# Tuning a nanobody against a GNAT acetyltransferase

The target is a GNAT-family acetyltransferase from Roseobacteraceae. The binding site spans strands, a neighboring helix and loops, offering both nonpolar surface and exposed backbone.

Target sequence: MTTETTTKAALRPLMAEDADTVAAIFYDGVLHGTAPHYSEEERQAWAGPRPDPERWRDRIGGAVGLMAEIDGEPVGYMTLVMPGCIDLAFVRPAHAGQGIGGALLEALTGIARAGGASELTADVSLAARPFFERHGFSVVREQTVVRRGVALPNVAMRKPLKDGAPQA

Starting nanobody (VHH) sequence: QLQLVESGGGLVQAGGSLRLSCTASGSAYIMGWFRQGPGKEREFVASIFIVLGRTYYVDSVKGRFTISRDNAKNTLYLQMNSLKSEDTAVYYCAAATLFGNKAIDHWGKGTRVTVSS

The two are predicted to dock like this:
Amino acid sequence: MTTETTTKAALRPLMAEDADTVAAIFYDGVLHGTAPHYSEEERQAWAGPRPDPERWRDRIGGAVGLMAEIDGEPVGYMTLVMPGCIDLAFVRPAHAGQGIGGALLEALTGIARAGGASELTADVSLAARPFFERHGFSVVREQTVVRRGVALPNVAMRKPLKDGAPQA
Amino acid sequence: QLQLVESGGGLVQAGGSLRLSCTASGSAYIMGWFRQGPGKEREFVASIFIVLGRTYYVDSVKGRFTISRDNAKNTLYLQMNSLKSEDTAVYYCAAATLFGNKAIDHWGKGTRVTVSS
């Protein structure tokens, strides 16, 4: 399996105005895309009862991110909340396996490197763990987070980066 | 092709201040400053995420350097206060843009800062 991904999706900057779309993709990914790894109770607790547009606007408004589109339709996104820290990474389940996540990660890695990151870090769902391992992330620790009273296992992961800055 | 033009370098006494500028010919996702001292590897100094204005600094300059941006002028600034001899370096403006789904690095020619004791 190659680490380089070619996809027909086009990447663009994530903007605060994408909040409703970001929430919709998150909801779709959590409820439908993680079923093999999380129970219905876990997925409902993670997703929550409904999107809160102000919370989503605030969350992506504080981040650097990329939206992936196919024929103008948003299908996935990935965000950084500080140099090297991936906060959100979701692709609509209907578009899984098409190299979209890899394209998002590759581009965001370059942006993170240019911003001074020496490594990438992420708290990774059990569903996403194989994707991050394929892209060179290693496990730091297995962990549990509690959402709405429900314990959700996930994995803290990291990937060292080489300095992307050119030699003088 | 994004062009970055630095200015504001010069000779300054230790403890002094200097302000670097970088004018960009277009938009970027992130802009920042790197520096290369004599006989040293280039190192990250500071960056700003353009959309949100969030800033990041290497530890050795926190509290002394401030990165900022004037969006109307497409100009990035680095205010350097309490300068030390260790800050002597060529300072490079850098930016990242997106082209064909890839992040592309752009670099200025650099501006020299010399801090004398």
């Amino acid at each position: 399996m190659t680490t380089e991904t070619t996809t027909k999706a086009a990447l663009r900057p994530l903007m605060a105005e994408d909040a409703d779309t970001v929430a919709a993709i998150f909801y779709d990914g959590v409820l439908h895309g993680t079923a093999p790894h999380y129970s219905e109770e876990e997925r409902q607790a993670w997703a929550g009862p409904r999107p809160d547009p102000e919370r989503w606007r605030d969350r992506i408004g504080g981040a650097v991110g990329l939206m992936a589109e196919i024929d103008g339709e948003p299908v996935g996104y990935m965000t950084l909340v500080m140099p090297g820290c991936i906060d959100l990474a979701f692709v609509r389940p209907a578009h899984a396996g098409q190299g979209i996540g890899g394209a998002l990660l590759e581009a965001l890695t370059g942006i993170a490197r240019a911003g001074g990151a020496s490594e990438l870090t992420a708290d990774v769902s059990l569903a996403a763990r194989p994707f991050f391992e394929r892209h060179g992330f290693s496990v730091v620790r297995e962990q549990t987070v509690v959402r709405r009273g429900v314990a959700l296992p996930n994995v803290a992961m990291r990937k060292p980066l080489k300095d992307g800055a050119p030699q003088a | 092709q994004l062009q970055l033009v630095e200015s504001g370098g010069g000779l300054v006494q230790a403890g002094g201040s200097l302000r670097l500028s970088c004018t960009a010919s277009g938009s970027a996702y992130i802009m920042g400053w790197f520096r290369q001292g004599p006989g040293k590897e280039r190192e990250f100094v500071a960056s700003i995420f353009i959309v949100l204005g969030r800033t990041y600094y290497v530890d050795s300059v926190k509290g002394r350097f401030t990165i900022s941006r004037d969006n109307a002028k497409n100009t990035l600034y680095l205010q350097m206060n309490s300068l030390k001899s260790e800050d002597t370096a060529v300072y490079y403006c850098a930016a990242a843009t997106l082209f064909g789904n890839k992040a592309i690095d752009h670099w200025g020619k650099g501006t020299r800062v010399t801090v004398s004791s």

All structures and changes in binding described here come from computation, and none has been checked by experiment. Residues are numbered sequentially along each chain, without an antibody numbering scheme.

Initially, binder Y29 rests on target P13 and I111, while binder I30, F44 and S47 gather around target G115 at the helix end. Each candidate is built from and compared with the baseline, the best design so far.

## S47→I/Y56→F

S47→I/Y56→F is predicted to be strongly deleterious. In the baseline, binder S47 hydrogen-bonds to the backbone of target G115, and binder Y56 lies against target M82 and P83. The candidate cannot be placed reliably. Isoleucine adds bulk and removes the bonding hydroxyl, a plausible cause, though the mutations are not separated here.

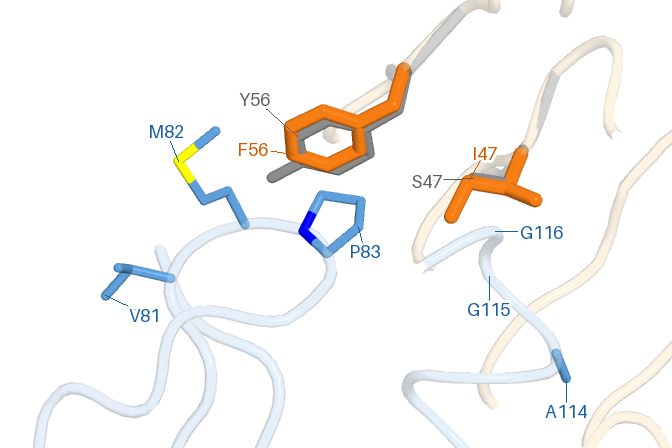
S47→I/Y56→F overlaid on the baseline pose near target M82, P83 and G115, with old side chains gray, new ones orange and target residues blue. Only one of the repeated predictions is pictured each time, with dashes for its possible hydrogen bonds; some don't hold up in repeat predictions, and the text doesn't count them.

## A96→S/L98→F/N101→S

The prediction for A96→S/L98→F/N101→S is deleterious. Binder L98 and N101 originally meet target L11, with the asparagine bonding to the backbone of target A9 and L11. The candidate docks differently: F98 meets target V64, M82, I111 and G115, S101 moves to target M82, and S96 only grazes the surface. The new packing apparently cannot replace the original strand contacts.

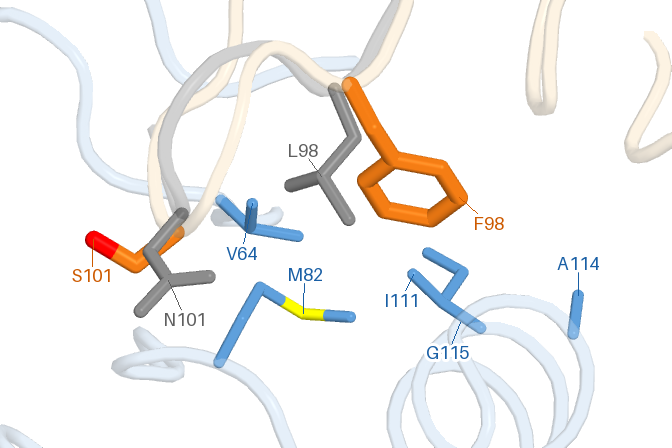
L98→F/N101→S near target V64, M82 and I111, with the old binder overlaid on the new pose.

## I30→N/F49→W/N101→W

I30→N/F49→W/N101→W is predicted to be highly deleterious, and no dependable complex emerges. Binder I30 normally covers target A114 and G115, and binder F49 covers target V64. A polar amide may suit that first patch poorly, and either tryptophan could crowd the interface.

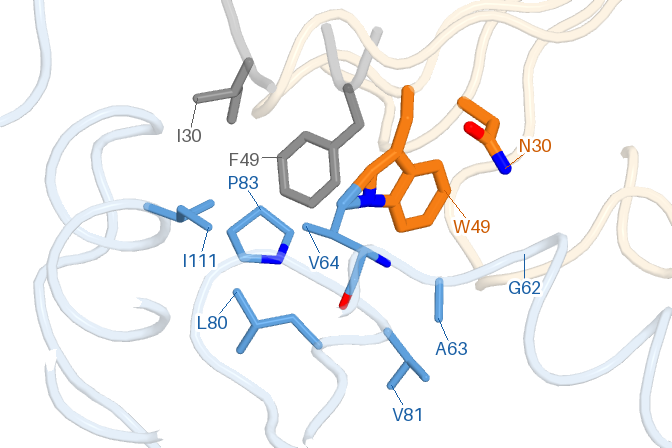
I30→N/F49→W near target V64, P83 and I111.

## L52→I/R54→K/L98→G

A large deleterious effect is predicted for L52→I/R54→K/L98→G, whose placement is uncertain. Binder L52 has little contact to lose, but R54 bonds to the backbone of target G62. Glycine removes the side chain that meets target L11 and may also loosen the binder loop.

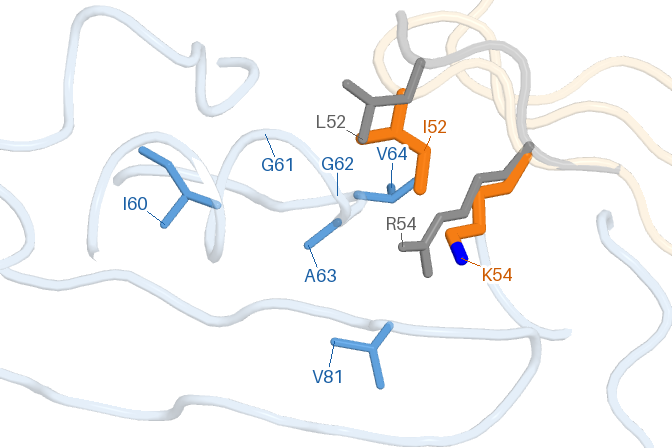
L52→I/R54→K overlaid on the baseline pose beside target G61, G62 and A63.

## I30→T/L98→M

Together, I30→T/L98→M are predicted to be strongly deleterious. With no reliable pose, only the old contacts offer clues. Threonine brings a hydroxyl toward target A114 and G115, while flexible methionine may fit target L11 less snugly than leucine.

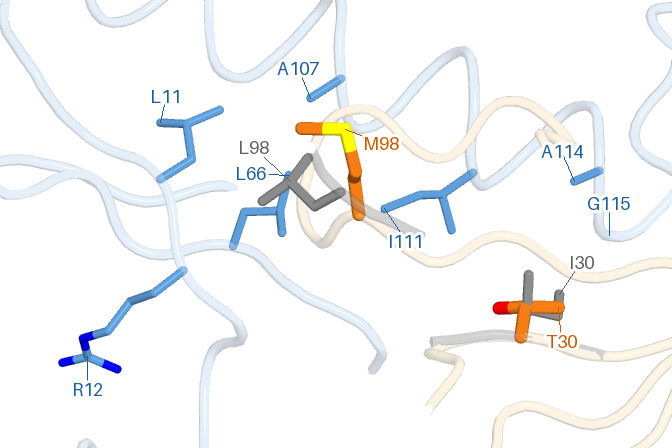
I30→T/L98→M overlaid on the baseline pose near target L11, A114 and G115.

## L52→F/N101→L

L52→F/N101→L is predicted to be neutral and is not kept. Binder F52 reaches target M15, A16, I60 and G61, where leucine made only glancing contact. Binder L101 trades hydrogen bonds for packing along target A9 to L11, while binder L98 shifts from target L11 to P13. Gains and losses may cancel.

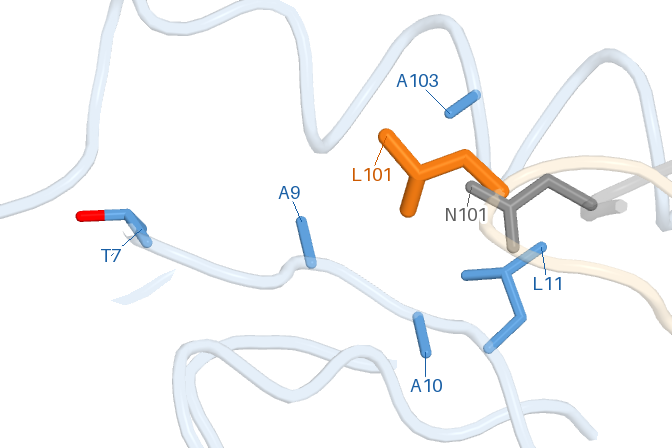
N101→L beside target A9, A10 and L11.

## I30→E/R54→M

For I30→E/R54→M, the prediction is severely deleterious, with no trustworthy binding mode. Glutamate would put a charge against target A114 and G115, where burial is probably costly. Methionine's side chain also cannot reproduce arginine's hydrogen bond to target G62.

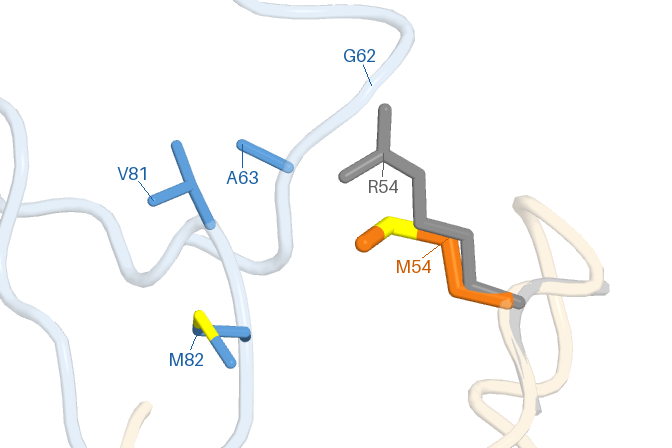
R54→M overlaid on the baseline pose near target G62 and A63.

## Y29→H/Y56→F

Y29→H/Y56→F comes out neutral in the prediction, so the baseline stands. Binder H29 still meets target P13 and I111, and F56 still meets target M82 and P83. Neither tyrosine hydroxyl seems essential here, which points to S47→I as the likelier problem in the first candidate.

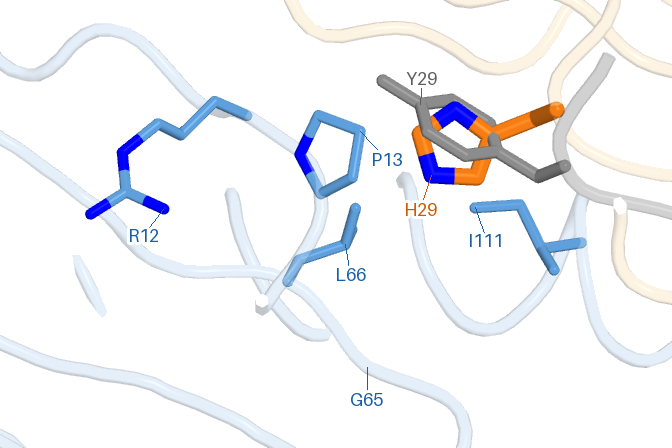
Y29→H beside target P13 and I111.

## I30→L/L98→F

I30→L/L98→F is predicted to be very deleterious, leaving the docking unresolved. Both replacements are hydrophobic, so shape may be what matters: leucine changes the branching beside target A114, and phenylalanine enlarges the side chain that met target L11.

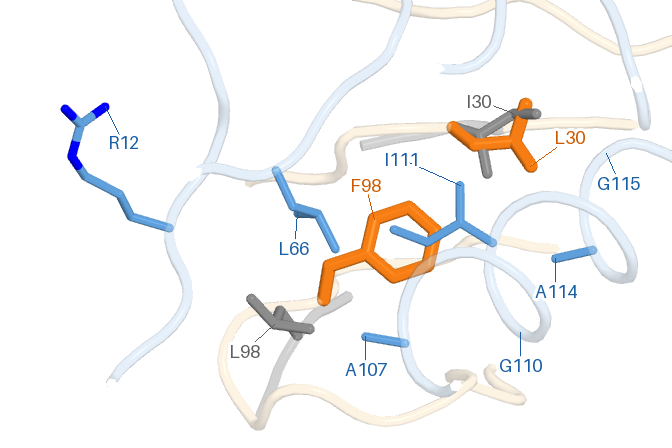
I30→L/L98→F overlaid on the baseline pose near target R12, I111 and A114.

## Y29→G/I30→V/L52→N

Y29→G/I30→V/L52→N is predicted to be strongly beneficial and becomes the baseline. Binder N52 hydrogen-bonds to the backbone of target G62, in a region leucine only brushed. Binder V30 keeps isoleucine's β-branching and its contact with target A114, and binder F49 now reaches target G115. Binder G29 gives up the tyrosine's packing. The new bond and a trimmer fit may outweigh that loss, but no single mutation can be credited.

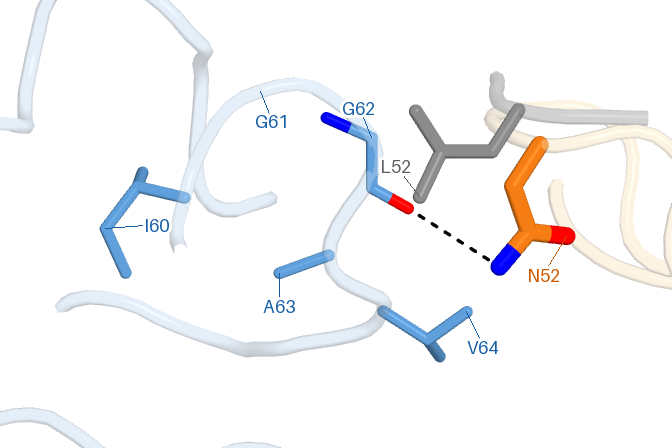
L52→N beside target G61, G62 and A63.

## Y56→K/N101→Y/D105→M

Against this baseline, Y56→K/N101→Y/D105→M is predicted to be highly deleterious. Binder Y101 bonds to the backbone of target T7 and A9, and M105 gains packing against target A114 and P166. However, binder K56 loses target M82, and binder F49 loses target G115. Removing the ring at position 56 may cost more than the added contacts return.

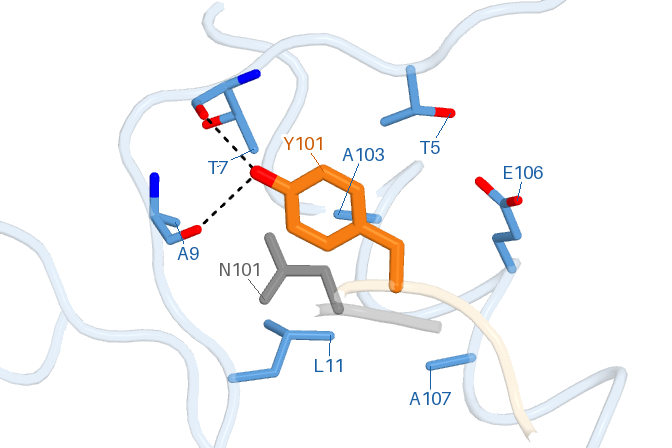
N101→Y among target T5, T7, A9 and L11.

## N101→W/K102→R/A103→H

N101→W/K102→R/A103→H has a strongly deleterious predicted effect and yields no credible pose. In the baseline, binder K102 forms a salt bridge with target E106, and binder A103 sits against target G110. Arginine preserves the charge, so crowding by the new rings, or loss of asparagine's hydrogen bonds, seems a likelier explanation.

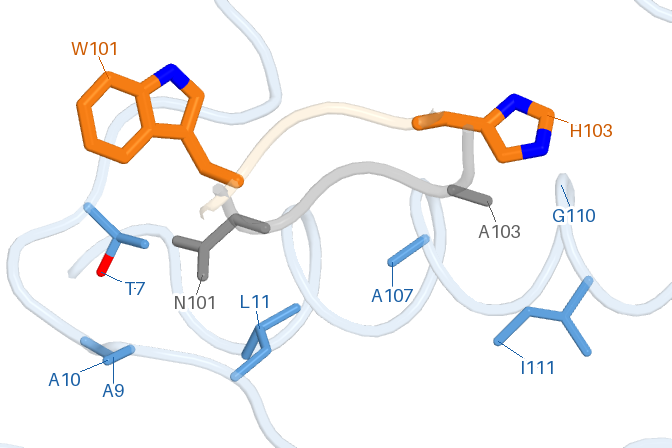
N101→W/A103→H overlaid on the baseline pose near target L11, A107 and G110.

## S47→N/F49→I

S47→N/F49→I is predicted to be severely deleterious. Binder N47 still bonds to target G115 but no longer nestles against it. Binder I49 retains target V64 while losing target P83 and G115. This suggests that the hydrogen bond is insufficient without close packing around the helix end.

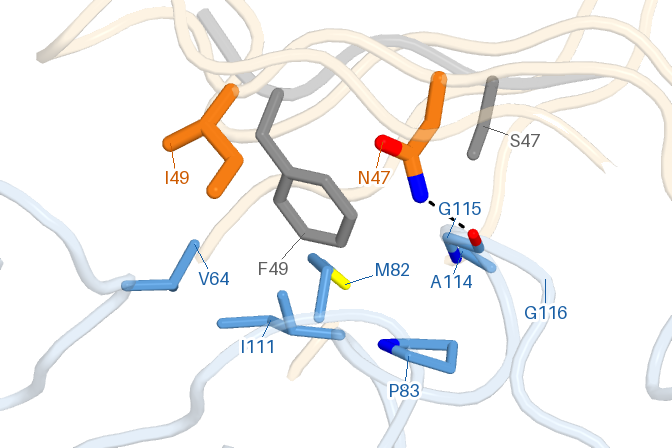
S47→N/F49→I near target V64, P83 and G115.

## N101→S/A103→T

The pair N101→S/A103→T is predicted to be strongly deleterious. The pose shifts, and binder T103 gains a bond to the backbone of target A107. Binder S101, probably too short, loses the bonds to target A9 and L11 and, unlike leucine earlier, supplies almost no packing in exchange.

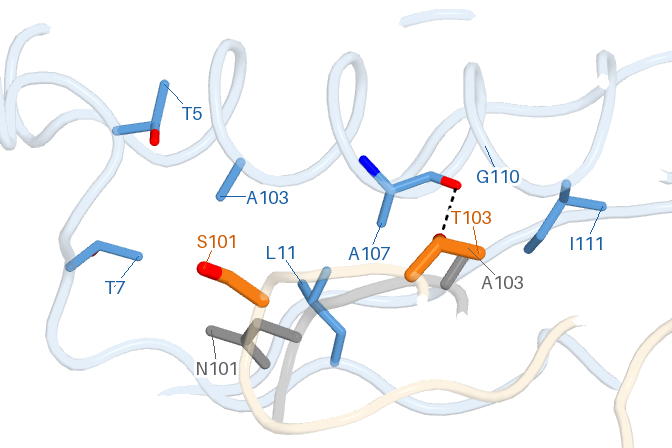
N101→S/A103→T near target L11, A107 and G110.

## T97→E/D105→E

A neutral result is predicted for T97→E/D105→E, which is not carried forward. Binder position 97 makes no lasting target contact either way. The longer E105 reaches target R113 to form a salt bridge, whose value may be offset by the cost of shedding water.

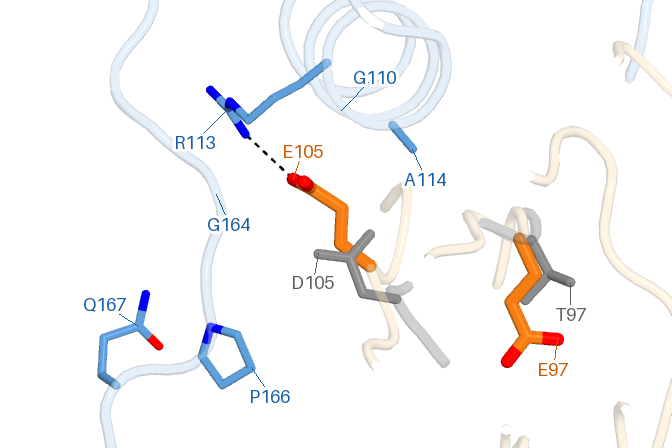
T97→E/D105→E with target G110, R113 and A114.

## G29→Y/R54→I

G29→Y/R54→I is predicted to be beneficial, and both mutations are kept. Neither old residue holds a steady target contact in the baseline. The restored binder Y29 lies against target P13, V64, L66 and I111 and bonds to the backbone of target G65, while binder I54 covers target G62 and A63. Burying this surface plausibly outweighs the loss of binder N101's hydrogen bonds.

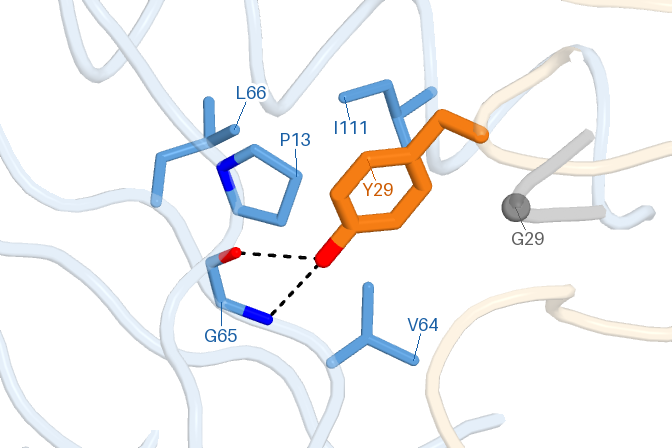
G29→Y among target P13, V64, G65, L66 and I111.

## The resulting design

The best design overall carries I30→V/L52→N/R54→I, with tyrosine back at position 29. Relative to the start, this combination is predicted to be strongly beneficial, and its interface is modelled with confidence.

Final sequence: QLQLVESGGGLVQAGGSLRLSCTASGSAYVMGWFRQGPGKEREFVASIFIVNGITYYVDSVKGRFTISRDNAKNTLYLQMNSLKSEDTAVYYCAAATLFGNKAIDHWGKGTRVTVSS

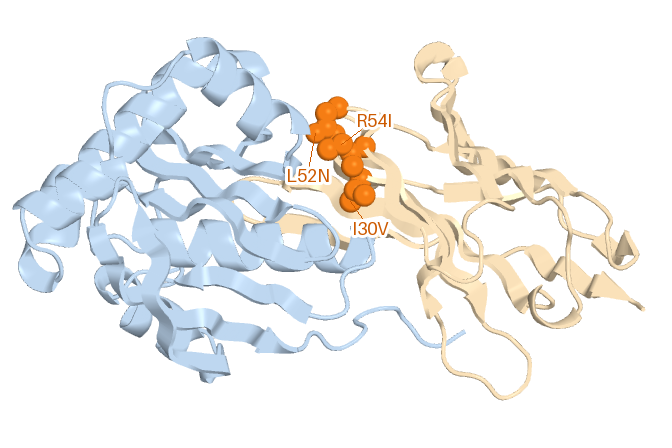
The whole final complex, with the target pale blue, the binder pale orange and side chains that differ from the start as orange spheres.

## What this target wants from a binder

Around target A114 and G115, the predictions favor a close fit: small S47, aromatic F49 and a nonpolar, β-branched residue at binder position 30. They also favor rings at binder position 29, over target P13 and I111, and at position 56, over target M82 and P83. Near target G62 and A63, the preferred pairing is binder N52 for backbone hydrogen bonding and I54 for packing. Along target L11 to P13, they favor keeping binder L98 and N101, with small binder A103 against the adjacent helix.

Because mutations come in groups, the warnings are tentative. The predictions disfavor combinations that put polarity at binder position 30, enlarge 47 or 103, remove the ring at 49 or 56, or replace L98. An extra hydrogen bond or salt bridge does not by itself ensure better predicted binding.